Biochemist: The target is a dihydroneopterin aldolase/epimerase domain-containing protein from a Rhodospirillaceae bacterium: MVCSSKVTIKDLSLEADIGSCNSKDNMQLVHLLDLSLVIDPSLVLIKNDGMELVFDYDPLIAKILQLSGECHYDTQERLLTRIIHACAGHAEIQRVTVNLRKTPVVNDGFLGLEVTVDNKYLDELRLAS

The starting design is a 77-residue minibinder: QRKDENKIIGIAFLTIEYIDKNGEKVYRSNYLLIRKKNGKVEAVAARILSRKEAKDEKEAEEVYQQIKEEYKKKIGQ

Predicted complex (target, then binder):
């Protein structure tokens, strides 16, 4: 029997410094992250002695939060790239979709990026490490 | 050690879809509080009992929207 697992996180608040540095007193921006992970359960069993085929996402979330607050980023793309690299550090992940956005922008809208990378791309990142 | 800036700055929703040992598809949901403590941002599970087993992804999304709105009312008014 082939099992699959998916972990989805929505509206993860990131305290991030992205873009313009002149937004001090009028800054109302919130940075939000959606993350969708397709997990290979066979690799989860190898790492965990538990009964459930559940990926341990806590270290990944902690890393993402740490990266977000680590430094100033000129672009959303730079932080998003580092988040994808963090996901590649977990061999269990076969596909990741990352949506990084800021709000409010024009009438309470969002401005952001969404990228999906598959296992082939993730494996290339893992080898280049 | 001192908790000078221990405040909640957001809430996130987590959904896990997996196949249990009986071959049944299971959805487990939780929400996370995003807390700033001593200059560091971390995710903290609100409690295990907030983890709910929804019957499908639509129900899980509905619960998330309710929790999100309740959170907004409590902190943002």
């Amino acid at each position: 029997m082939v099992c699959s697992s998916k972990v989805t996180i929505k509206d993860l608040s990131l305290e991030a410094d992205i873009g313009s540095c002149n937004s001090k007193d009028n800054m109302q921006l919130v940075h939000l992250l959606d993350l969708s992970l397709v997990i290979d359960p066979s690799l989860v069993l190898i790492k965990n002695d538990g009964m459930e085929l559940v990926f341990d996402y806590d270290p990944l979330i902690a890393k993402i939060l740490q990266l977000s607050g680590e430094c100033h980023y000129d672009t959303q793309e730079r932080l998003l790239t580092r988040i994808i690299h963090a996901c590649a550090g977990h061999a269990e992940i076969q596909r990741v979709t990352v949506n990084l956005r800021k709000t409010p922008v024009v009438n309470d809208g969002f401005l952001g990026l969404e990228v999906t990378v598959d296992n082939k791309y993730l494996d290339e990142l893992r080898l280049a490490s | 050690q001192r908790k000078d800036e221990n405040k909640i700055i957001g809430i996130a929703f987590l959904t896990i879809e997996y196949i249990d040992k009986n071959g049944e598809k299971v959805y487990r949901s939780n929400y996370l509080l995003i807390r700033k403590k001593n200059g560091k941002v971390e995710a903290v599970a609100a409690r295990i009992l907030s983890r709910k087993e929804a019957k499908d992804e639509k129900e899980a999304e509905e619960v998330y929207q309710q929790i999100k709105e309740e959170y907004k009312k409590k902190i943002g008014q």

How does it sit?

Structural biologist: Its first strand pairs with a target strand, with backbone hydrogen bonds from binder Phe13, Thr15 and Glu17 to target Lys10, Thr8 and Lys6. Nonpolar contacts and salt bridges flank that pairing. All structures here are computed, and each outcome is a prediction of interface quality, not a measurement.

Biochemist: What does alanine 45 to proline do, in the binder's third strand?

Structural biologist: It gives a much better predicted binder, which becomes the reference. Neither residue holds a target contact, but binder Glu17 adds hydrogen bonds to target Ser5, while some packing shifts elsewhere. Proline may help indirectly by restricting the backbone.

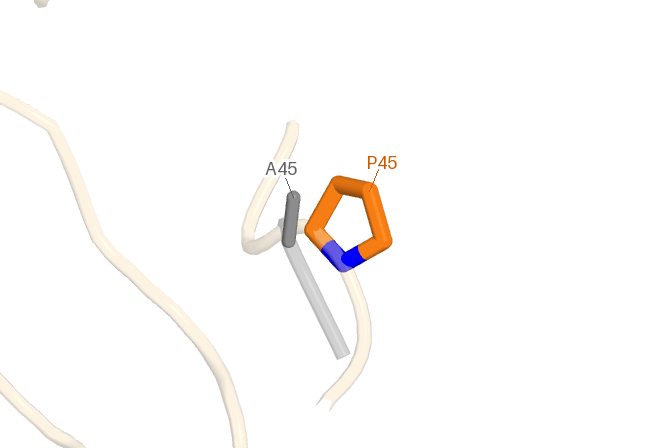
Alanine 45 to proline, with no target residue near enough to draw; close-ups show old side chains gray, new ones orange and target residues blue. Dashes in these pictures mark polar contacts in a single prediction; the text follows the consensus of the predictions, so the two can differ.

Biochemist: With Pro45 kept, what about tyrosine 18 to phenylalanine, in the first strand?

Structural biologist: That ranks worse. Without its hydroxyl, the ring still meets target Cys3 and Val54 but trades Val2 for Met1 and Ser4. Binder Ile16 also loses target Tyr57, so the packing may be less favorable.

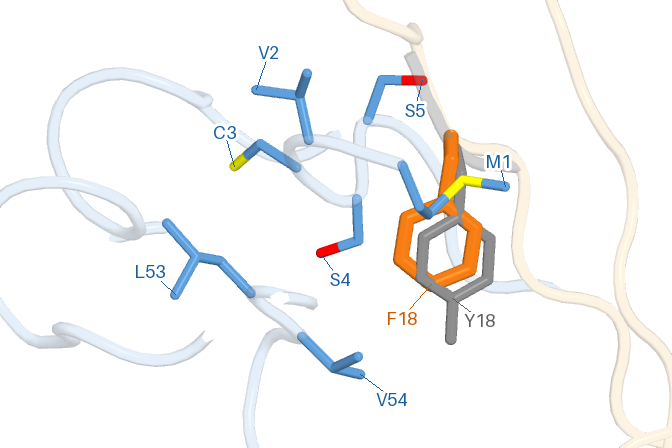
Tyrosine 18 to phenylalanine, with target Met1 through Ser5, Leu53 and Val54.

Biochemist: Lysine 21 to glutamate, lysine 36 to arginine and serine 50 to glycine together?

Structural biologist: The trio underperforms in silico. Loop position 21 loses its backbone bond to target Met1. Arg36, in the second strand, keeps the salt bridge to target Glu15 but not the packing. Loop position 50 has no steady contact either way. No single mutation can be blamed.

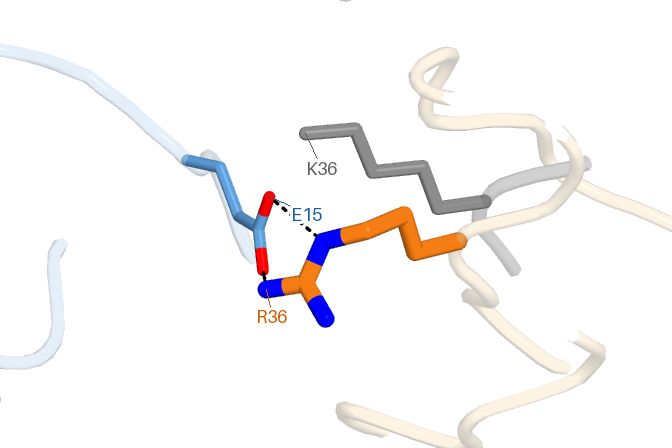
Lysine 36 to arginine, with target Glu15.

Biochemist: Phenylalanine 13 to lysine, leucine 14 to phenylalanine and lysine 36 to proline?

Structural biologist: They rank far worse, with no reliable placement of the binder. Phe13 normally lies against target Lys10 and Asp11, and Leu14 against target Ile9 and Tyr57. Proline cannot replace Lys36's salt bridge and suits strands poorly, but any of the three could be responsible.

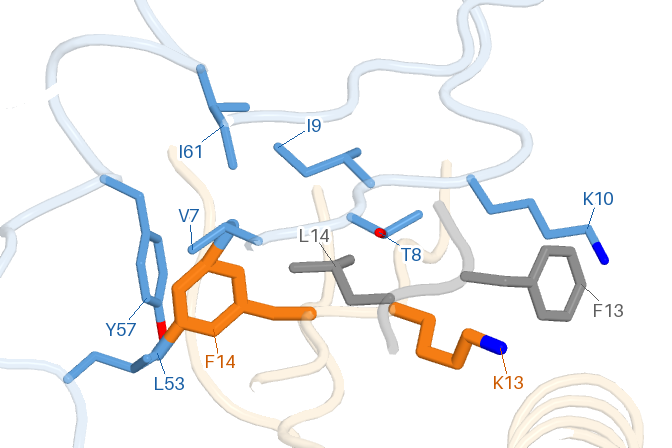
Leucine 14 to phenylalanine and phenylalanine 13 to lysine, with target Ile9, Lys10 and Tyr57.

Biochemist: How does valine 41 to threonine fare?

Structural biologist: It is a much poorer predicted binder. This third-strand residue keeps touching target Leu65 and gains a hydrogen bond to target Glu15, but binder Glu17 loses its bonds to target Ser5. A hydroxyl may be unwelcome beside the nonpolar leucine.

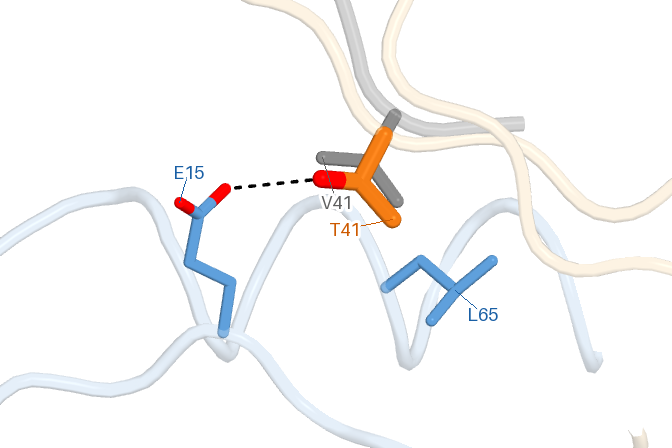
Valine 41 to threonine, with target Glu15 and Leu65.

Biochemist: Isoleucine 11 to arginine, in the first strand?

Structural biologist: It underperforms badly in silico. Ile11 only grazes the target. Arg11 gains a backbone bond to target Ser13, yet binder Leu14 loses target Ile9 and binder Ile16 loses target Tyr57. The long, charged side chain may unsettle the strand's packing.

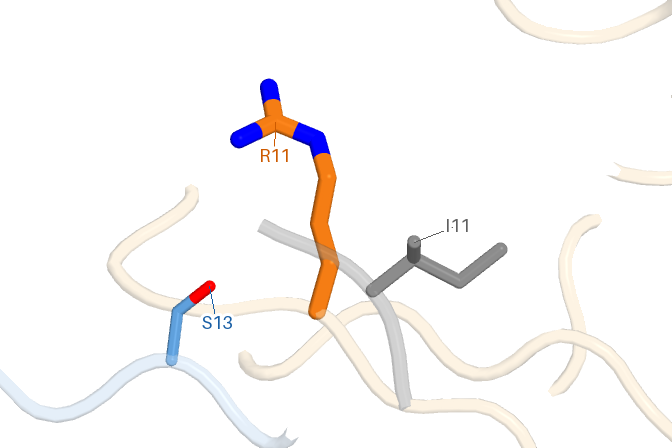
Isoleucine 11 to arginine, with target Ser13.

Biochemist: And serine 50 to glycine alone?

Structural biologist: That ranks far worse. Neither residue engages the target, though binder Ile16 loses target Val7 and Tyr57. The contacts don't explain how this loop mutation acts.

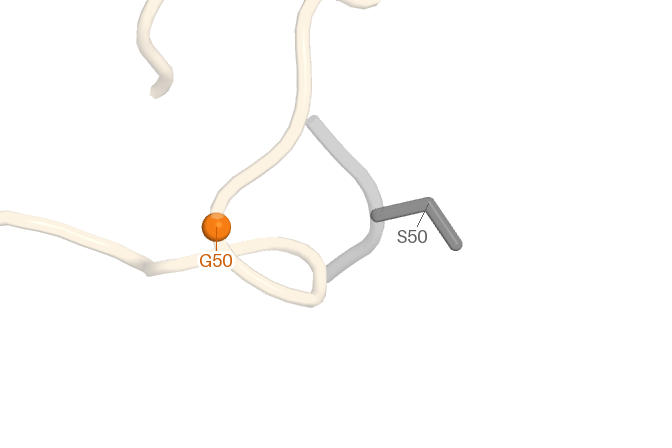
Serine 50 to glycine, with the old binder overlaid on the new pose and no target residue near enough to draw.

Biochemist: What about lysine 21 to glutamate, alanine 46 to leucine and serine 50 to glycine?

Structural biologist: This combination outperforms the reference in silico and replaces it. None of these loop residues holds a target contact, and position 21's bond to target Met1 disappears. Elsewhere, binder Ile9 and Ile34 gain packing against target Ser13, while binder Glu17 lets go of target Ser5. Leu46 is the newcomer, but no round isolates it.

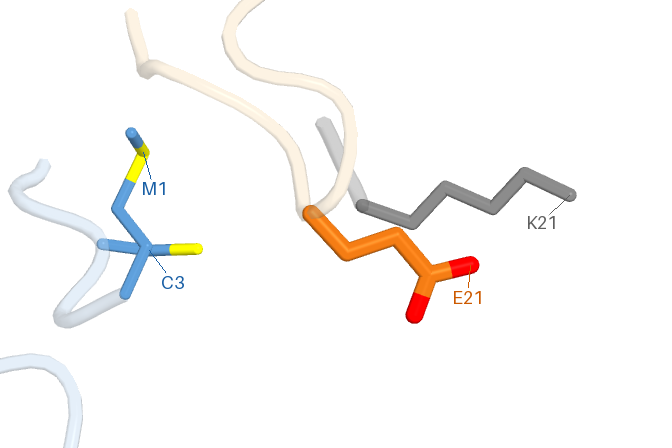
Lysine 21 to glutamate, with target Met1 and Cys3.

Biochemist: Carrying those three forward, what does glutamate 61 to tyrosine do?

Structural biologist: The result is a far poorer predicted binder. Glu61, on the helix, forms a salt bridge with target Lys10, whereas tyrosine finds no steady partner. Losing that charge pair is the likely cause.

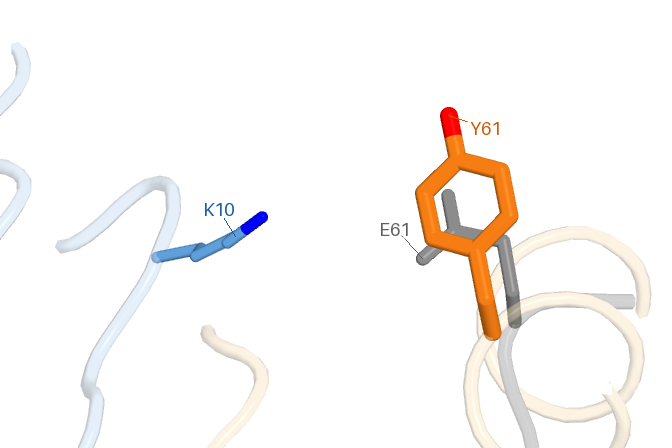
Glutamate 61 to tyrosine, with target Lys10.

Biochemist: Alanine 12 to glycine, phenylalanine 13 to methionine and glutamate 61 to phenylalanine?

Structural biologist: They rank much worse, and the binder's position becomes uncertain. Glycine removes the methyl that meets target Leu12, while target Lys10 loses both its neighboring ring and its acidic partner. Their separate effects are unresolved.

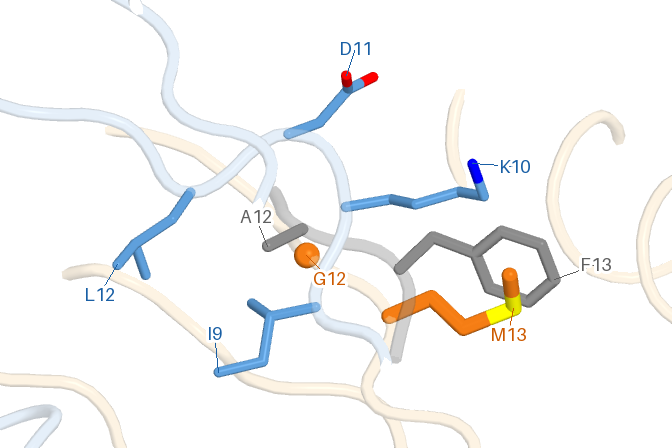
Phenylalanine 13 to methionine and alanine 12 to glycine, with target Ile9 through Leu12.

Biochemist: Leucine 14 to phenylalanine, asparagine 30 to phenylalanine and glutamate 53 to proline?

Structural biologist: These underperform heavily in silico, and the pose moves. Position 14 trades target Ile9 and Tyr57 for Val7 and Val54. Position 30, in the second strand, loses its hydrogen bond to target Tyr57, and loop position 53 stays out of contact. The rings may fit poorly, though neither is isolated.

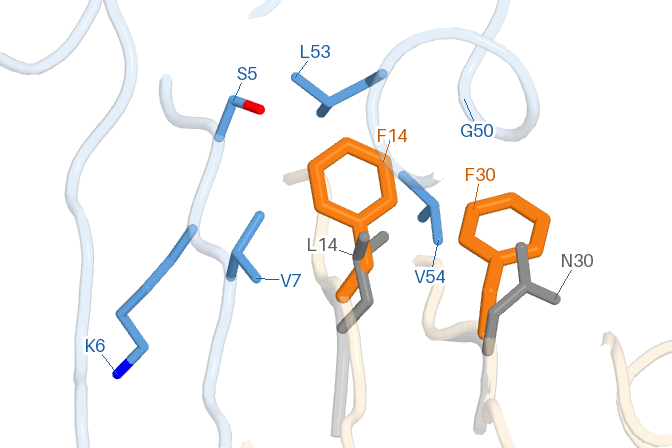
Leucine 14 and asparagine 30 to phenylalanine, with target Val7 and Val54 and the old binder overlaid on the new pose.

Biochemist: Isoleucine 11 to tyrosine?

Structural biologist: It ranks far worse. Tyrosine only brushes target Lys10 through Ser13, and binder Ile9 loses its packing against that serine. As with arginine, a larger side chain may disturb its neighbors.

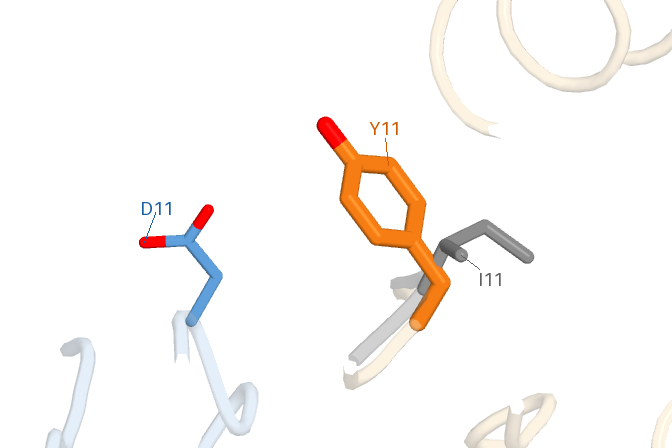
Isoleucine 11 to tyrosine, with target Asp11.

Biochemist: Glycine 10 to lysine, leucine 14 to histidine and aspartate 20 to methionine?

Structural biologist: That makes a much poorer predicted binder, with no dependable pose. Gly10 and Asp20 only skim target Ser13 and Met1, respectively. Polar histidine may suit target Ile9 badly, but all three alter the pairing strand.

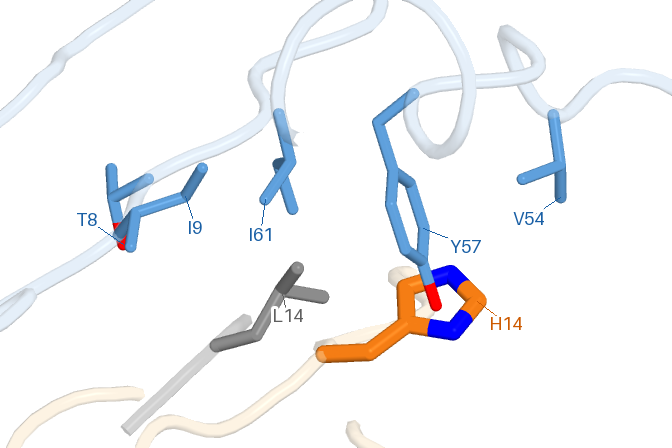
Leucine 14 to histidine, overlaid on the earlier pose, with target Ile9 and Tyr57.

Biochemist: Alanine 12 to lysine, isoleucine 34 to tyrosine and valine 41 to leucine?

Structural biologist: The set ranks far worse and cannot be placed with confidence. Ala12 and the second strand's Ile34 meet target Leu12, and Val41 meets target Glu15 and Leu65. All three side chains grow, so crowding is plausible.

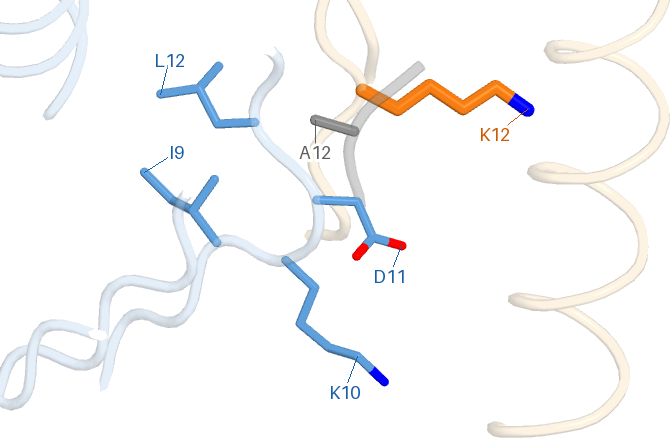
Alanine 12 to lysine, overlaid on the earlier pose, with target Ile9 through Leu12.

Biochemist: Tyrosine 64 to serine, on the helix?

Structural biologist: It underperforms by a wide margin in silico. The hydrogen bond to target Asp11 disappears, probably because serine is too short. A new salt bridge from binder Glu57 to target Lys10 doesn't compensate.

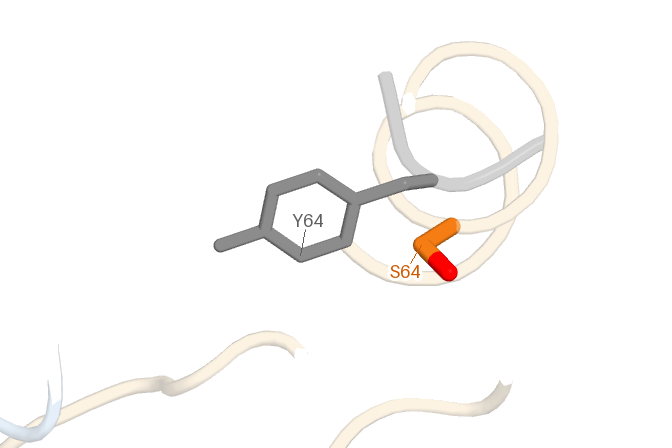
Tyrosine 64 to serine, with the old binder overlaid on the new pose and no target residue near enough to draw.

Biochemist: Glutamate 42 to methionine, in the third strand?

Structural biologist: This ranks much worse, and the binder shifts. Glu42 just grazes target Leu65 and methionine makes no steady contact, which leaves so large a drop unexplained.

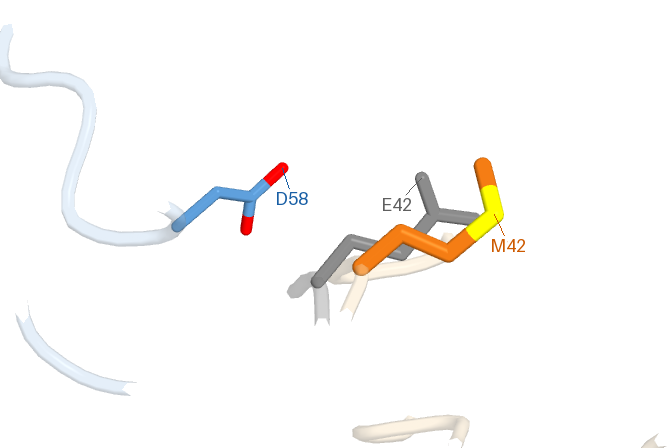
Glutamate 42 to methionine, with target Asp58 and the old binder overlaid on the new pose.

Biochemist: Isoleucine 9 to aspartate, glutamate 17 to arginine and glutamate 21 to tyrosine?

Structural biologist: They yield a far poorer predicted binder, without a trustworthy pose. Ile9 and Glu17 normally tie the first strand to target Ser13 and Lys6, while Glu21 has no steady contact. Repulsion is conceivable, between Asp9 and target Glu15 or Arg17 and target Lys6.

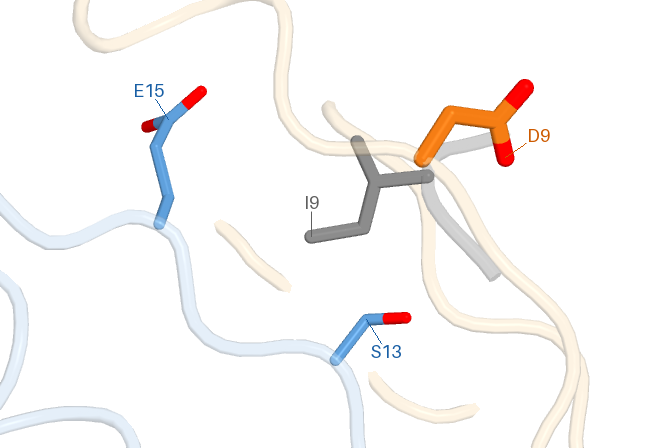
Isoleucine 9 to aspartate, overlaid on the earlier pose, with target Ser13 and Glu15.

Biochemist: Which design is best overall?

Structural biologist: The one carrying Glu21, Pro45, Leu46 and Gly50, which ranks far better than the start and has a confidently predicted interface: QRKDENKIIGIAFLTIEYIDENGEKVYRSNYLLIRKKNGKVEAVPLRILGRKEAKDEKEAEEVYQQIKEEYKKKIGQ

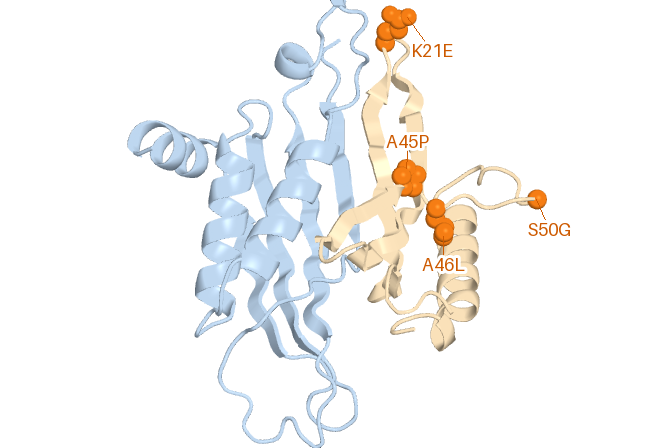
The final complex, with the target pale blue, the binder pale orange and side chains that differ from the start as orange spheres.

Biochemist: So what does this target want?

Structural biologist: The predictions favor a strand paired with target Lys6, Thr8 and Lys10, supported by modest nonpolar side chains: binder Leu14 against target Ile9 and Tyr57, Ala12 and Ile34 against target Leu12, and Val41 against target Leu65. Around these, they favor complementary polar groups: binder Glu61 for target Lys10, Tyr64 and Lys68 for target Asp11, Lys36 for target Glu15, and Asn30 for target Tyr57. Several of these preferences rest only on contacts or combined mutations.

Single mutations argue for keeping binder Pro45, Tyr18 and Glu42, and for avoiding larger residues at 11, threonine at 41, loss of the acid at 61 and a short side chain at 64. Gly50 is favored only in combination with Glu21 and Leu46.